# Replacing nanobody residues against a gluconate 2-dehydrogenase subunit 3 family protein

The starting design was a 118-residue nanobody modelled against a gluconate 2-dehydrogenase subunit 3 family protein from Actinomycetes. All structures and binding outcomes here were computed, and none was checked by experiment.

Target sequence: MEKSLRPFLESIADRVFPPDELGPGGCDIGAAEYVRRRLAGPRSADRLAVAALQDHLDASAREHWGAPFCDVGAPHQERLIEAILADDAQADVETVATLRLLIDMTVEGLFADPGHGGNRNEAGWRLLAGMAYPPRAR

Starting nanobody: QVQLVQSGGGLVQAGGSLRLSCAASVRVSRILIMGWYRQAPGKQRELVADITSGGSTAYADSGKGRFTISRDNAKNTVYLQMNRLKPEDTAVYYCHALLLLPGGRGAWGQGTQVTVSS

A model of the two together, with the target as the first chain:
Amino acid sequence: MEKSLRPFLESIADRVFPPDELGPGGCDIGAAEYVRRRLAGPRSADRLAVAALQDHLDASAREHWGAPFCDVGAPHQERLIEAILADDAQADVETVATLRLLIDMTVEGLFADPGHGGNRNEAGWRLLAGMAYPPRAR
Amino acid sequence: QVQLVQSGGGLVQAGGSLRLSCAASVRVSRILIMGWYRQAPGKQRELVADITSGGSTAYADSGKGRFTISRDNAKNTVYLQMNRLKPEDTAVYYCHALLLLPGGRGAWGQGTQVTVSS
Repeated sequence: MEKSLRPFLESIADRVFPPDELGPGGCDIGAAEYVRRRLAGPRSADRLAVAALQDHLDASAREHWGAPFCDVGAPHQERLIEAILADDAQADVETVATLRLLIDMTVEGLFADPGHGGNRNEAGWRLLAGMAYPPRAR
Repeated sequence: QVQLVQSGGGLVQAGGSLRLSCAASVRVSRILIMGWYRQAPGKQRELVADITSGGSTAYADSGKGRFTISRDNAKNTVYLQMNRLKPEDTAVYYCHALLLLPGGRGAWGQGTQVTVSS
């Protein structure tokens, strides 16, 4: 299986923070690049776990929808992620823990200092300010 | 190993209704996604409806508004209610259980024929 994590991390970034009328999604903010850098360390057990998660999600998406995770579209991606994280799900402990770790790193990439590859041009910080003063205000 | 046993199906006139059942050997609320697929002769198998462990449902356009997927945890069974059936709904219907196991393998029911006469 192709082992590039980039498309997977980009899909996760946009599932964690989808684009909408308020602004860019997680991918455009740079959360996937932030995570890629976090996983690039020389002894990254987390990189191996995330690669295994990608393989599991690709296999599950192919089985259910006939295409790899990145190609099934946002609604299918969201439903699979939610099903894995549901309290009653049969997903194994390691898969759930890795998905939660990946989501946490992605959120860090939205709002951390821009010097680490995410929060590009302080877009994440501006979104937080916008939530306090919704854009519909004139 | 998850085992799925289907029941229901048969011959029905257009406009009629059928209810397909799929009993599982594990709790259906714990299966990540259960789905109903169908395959008409000479056609590719297609997803018709599914239900997630959290209870979220989704439908293919071909059955939207006419088909309802549901589950009964007490009977350990998932149902597909098919109303206003059309001849183009004629197919073998399969239930499928998605499991997040190494290799991504799920479980399939044995299939049941649905035939809609005009």

Residues are numbered sequentially along each chain, without an antibody numbering scheme.

The nanobody sat on a mostly helical surface. In CDR1, L32 lay against target A83 and I84, I33 against target H64 and W65, and R30 against target Q90. Framework Y37 and CDR2 D50 hydrogen-bonded to target H64. D50 also formed a salt bridge with target R79, which hydrogen-bonded to nanobody S56, while nanobody S53 bonded to the target's A83 backbone. In CDR3, H96 hydrogen-bonded to target E63, L98 covered target S60, E63 and H64, and L100 met target H56, I84 and T95. This was the first working design, the best so far against which each new design was compared.

## 1. G104I

G104I ranked far worse. The CDR3 glycine had only grazed target A59 and E63, yet with isoleucine the nanobody could not be placed reliably. Glycine takes little room and permits unusual backbone angles, so a branched side chain may have crowded the site or distorted the loop.

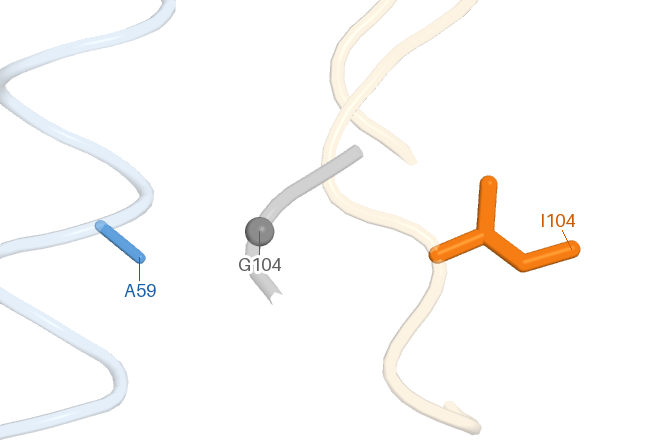
G104I laid onto the earlier pose near target A59, with the old side chain gray, the new one orange and the target blue. Each close-up shows one of several predicted models, with close polar atoms joined by dashes; some don't hold up in repeat predictions, and the text doesn't count them.

## 2. L32V+L99I

Predicted binding was much weaker with L32V+L99I, and no dependable pose emerged. Shorter valine might not reach target A83 and I84 as L32 had. However, L99, which brushed target S60 and Q90, changed too, so neither replacement could be blamed alone.

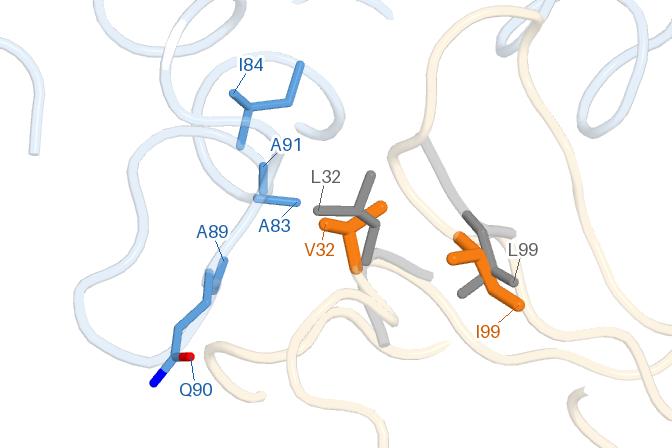
L32V+L99I with target A83, I84, A89, Q90 and A91.

## 3. I31V

I31V left the ranking about level. Trimming this CDR1 side chain removed a faint contact with target Q90, which apparently mattered little. The working design kept isoleucine.

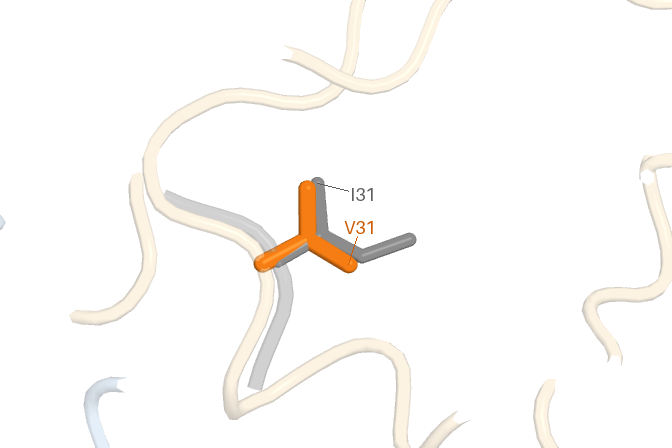
I31V, with no target residue close enough to draw.

## 4. I51D+S56H

With I51D+S56H, predicted binding was essentially unchanged. In CDR2, I51 had skimmed target R79 and S56 had hydrogen-bonded to it, whereas neither new residue touched the target consistently. The nanobody also sat differently, so the tie did not show that those bonds were dispensable in the original pose. The pair was not kept.

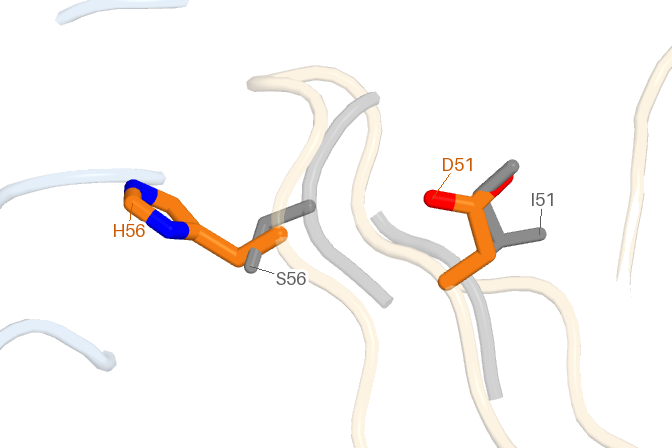
I51D+S56H, with the old nanobody laid onto the new pose and no target residue close enough to draw.

## 5. R30H+L99H

R30H+L99H was predicted to weaken binding sharply. R30 had rested against target Q90, and L99 had lightly touched target S60 and Q90. With a polar ring at both positions the placement became uncertain, and their separate effects were unknown.

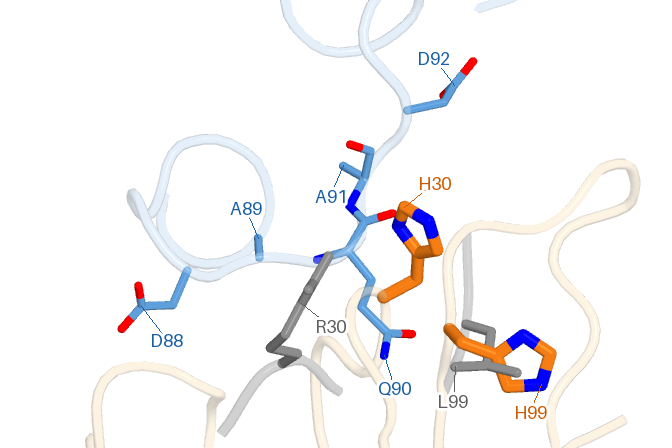
R30H+L99H laid onto the earlier pose near target D88, A89, Q90, A91 and D92.

## 6. G35T

The G35T design ranked far worse and lacked a reliable pose. G35 lay just within reach of target H64, which nanobody I33, Y37 and D50 also engaged. Threonine probably took up space that this histidine needed.

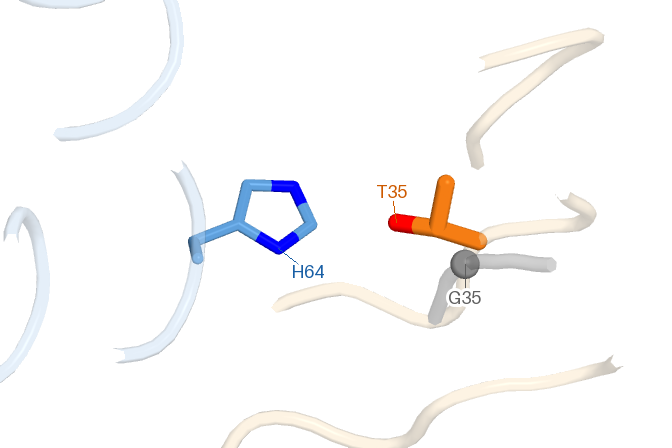
G35T beside target H64.

## 7. L32H

L32H was predicted to diminish binding greatly, leaving the pose in doubt. Leucine had offered a nonpolar surface to target A83 and I84, side chains that cannot satisfy histidine's ring nitrogens. Made alone, this replacement showed that position 32 was itself sensitive, probably to both shape and polarity.

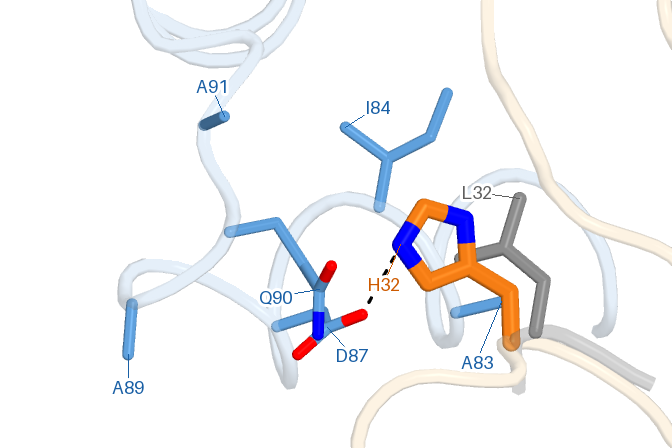
L32H with target A83, I84, D87, A89, Q90 and A91.

## 8. L100F

L100F ranked better and became the working design. Phenylalanine preserved leucine's contacts with target H56, I84 and T95 and extended to target D87, D92 and V96. The backbone of nanobody L101 also gained a hydrogen bond to target H56. The broad, nonpolar ring seemed to fill a space that leucine had only partly occupied.

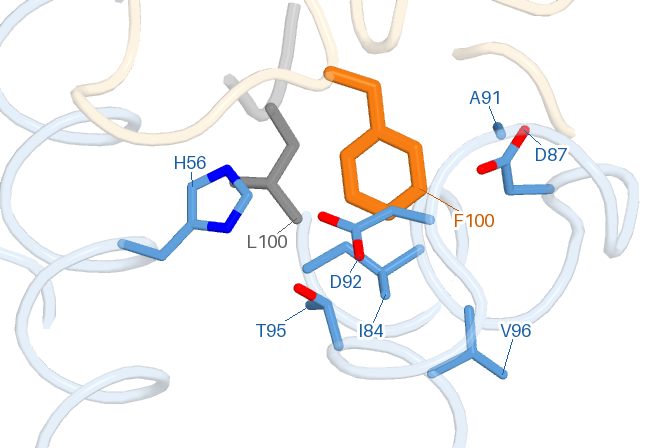
L100F among target H56, I84, D87, A91, D92, T95 and V96.

## 9. S53P+L98Q

Predicted binding became far weaker with S53P+L98Q, and no trustworthy pose remained. Proline cannot donate a hydrogen bond as S53 had to the target's A83 backbone. Glutamine made position 98 polar where leucine had lain against target S60 and E63. Either change could have been responsible.

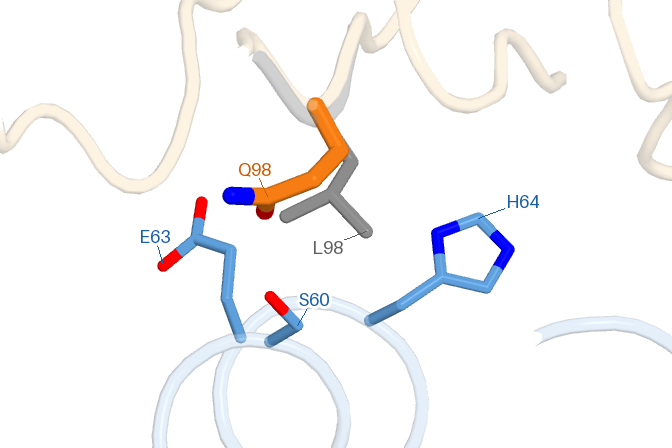
L98Q laid onto the earlier pose beside target S60, E63 and H64.

## 10. I51V+S53N

I51V+S53N was predicted to strengthen binding, and both replacements were carried forward. Valine skimmed target R79 just as isoleucine had. Asparagine retained the hydrogen bond to the target's A83 backbone and also nestled against that residue. This added contact was a plausible source of the gain, although neither replacement was tried alone.

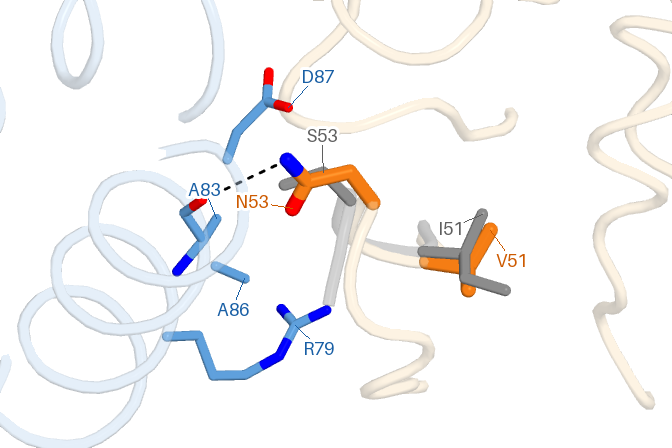
I51V+S53N with target R79, A83, A86 and D87.

## 11. L32F+L101R

L32F+L101R ranked far worse and could not be placed with confidence. Phenylalanine may have been too bulky for leucine's spot against target A83 and I84. Arginine meanwhile put a charge where L101 had lightly touched target H56, so the cause remained ambiguous.

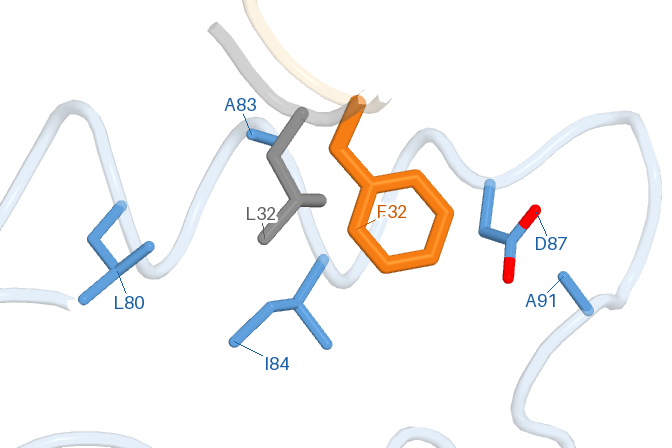
L32F with target L80, A83, I84, D87 and A91.

## 12. R30S

R30S was predicted to boost binding and joined the working design. By this stage R30 only brushed target D87, and serine instead brushed target A89. Such faint contacts did not explain the gain, though a small residue may have fitted more easily beside this target loop.

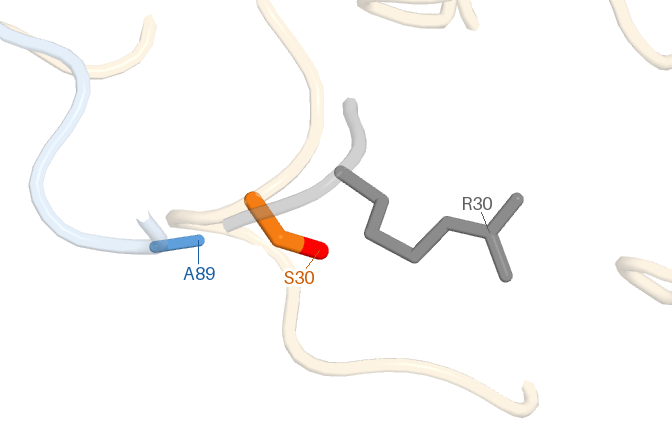
R30S near target A89.

## 13. F100Y

Predicted binding was weaker with F100Y. Tyrosine held on to target H56 and A91 but lost phenylalanine's contacts with target I84, D87, D92, T95 and V96. Burying a hydroxyl without a good partner is costly, which may have kept the ring from settling in. F100 stayed.

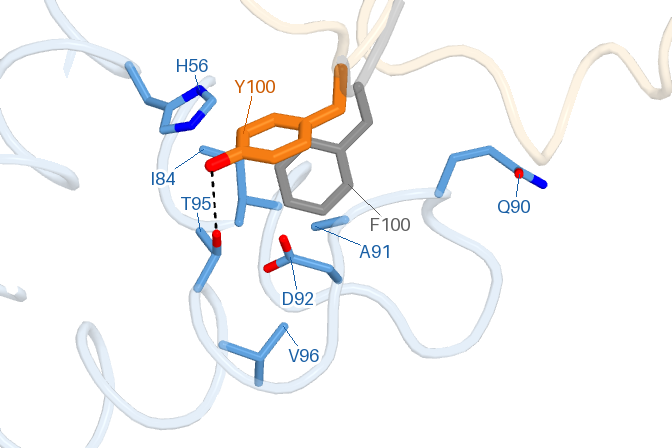
F100Y with target H56, I84, Q90, A91, D92, T95 and V96.

## 14. S29L

S29L made no appreciable difference to the ranking and was not retained. Serine had grazed target D88, while leucine found no lasting contact. Nanobody S30 gained a hydrogen bond to target D87, without any net benefit.

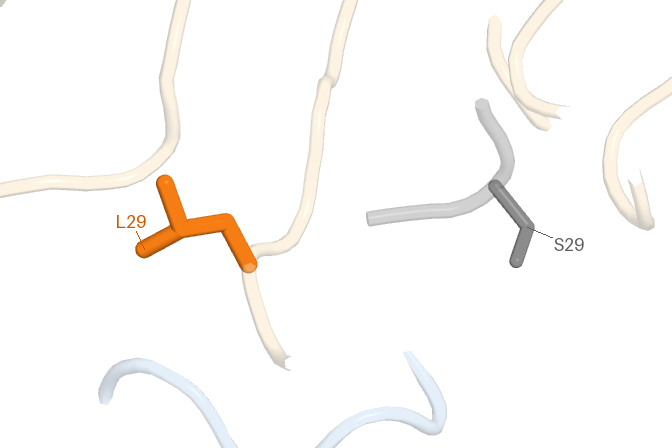
S29L, with the old nanobody laid onto the new pose and no target residue close enough to draw.

## 15. S30M+T57E

S30M+T57E was predicted to diminish binding severely. Methionine lost serine's light touch on target A89. Glutamate, despite its complementary charge, only skimmed target R79, as threonine had. These small contact changes did not account for so large a drop.

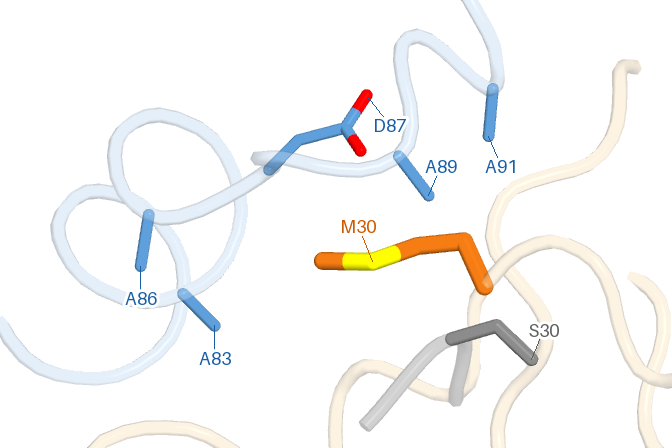
S30M with target A83, A86, D87, A89 and A91.

## 16. V51F

V51F ranked far worse. Position 51 still only grazed target R79, but contacts shifted elsewhere. Nanobody F100 left target D87, D92 and V96 for target L53 and L57, and nanobody S30 formed a backbone hydrogen bond with target Q90. The large ring may have reshaped the nanobody around CDR2, disturbing the fit from a distance.

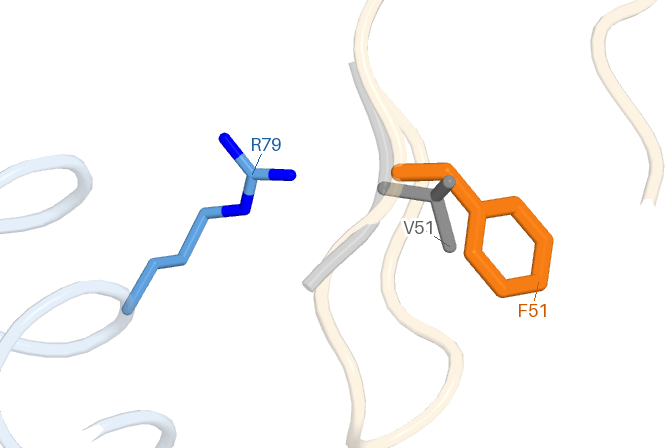
V51F near target R79.

## 17. L98I+R105K

Predicted binding was far weaker with L98I+R105K, and the pose became unreliable. Isoleucine branches closer to the backbone than leucine and may have fitted target S60 and E63 poorly. Lysine kept the charge of R105, which had brushed target E63, but changed its reach and shape. The two effects could not be separated.

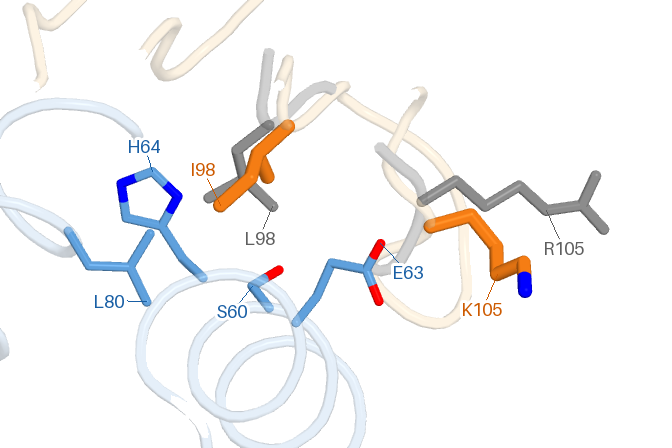
L98I+R105K with target S60, E63, H64 and L80.

## What the target wants from a binder

The best design was the twelfth, carrying R30S+I51V+S53N+L100F. It ranked far better than the start, with a predicted interface of moderate confidence.

Final nanobody: QVQLVQSGGGLVQAGGSLRLSCAASVRVSSILIMGWYRQAPGKQRELVADVTNGGSTAYADSGKGRFTISRDNAKNTVYLQMNRLKPEDTAVYYCHALLFLPGGRGAWGQGTQVTVSS

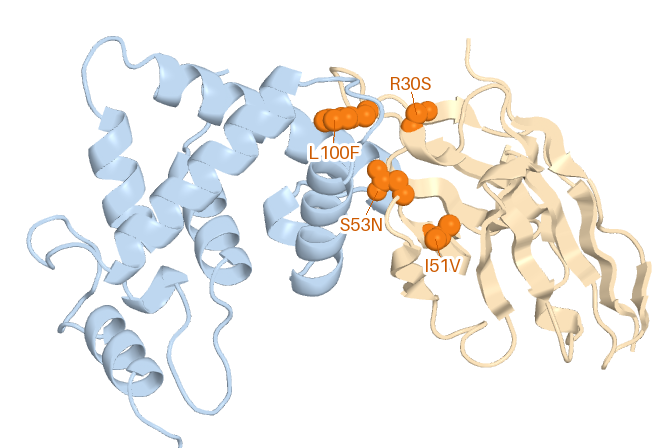
The final complex, with the target pale blue, the nanobody pale orange and side chains that differ from the start as orange spheres.

The predictions favored a large nonpolar ring at nanobody position 100, with phenylalanine reaching from target H56 and I84 to T95 and V96. They favored leucine at 32 against target A83 and I84, and leucine at 98 against target S60 and E63, although 98 was only changed in pairs. Asparagine at 53, bonded to the target's A83 backbone, did well together with valine at 51, and serine outranked arginine at 30.

The modelled polar anchors were nanobody Y37 and D50 at target H64, D50 and S56 at target R79, H96 and the G106 backbone at target E63, and the L101 backbone at target H56. Nanobody I33 covered target H64 and W65, and T52 lay against target R79. Most of these positions were never varied, so their best side chains remain unknown.

The predictions argued against histidine at nanobody position 32, tyrosine at 100, phenylalanine at 51, and branched side chains in place of G35 or G104. Even where a residue hardly met the target, they often favored leaving it small.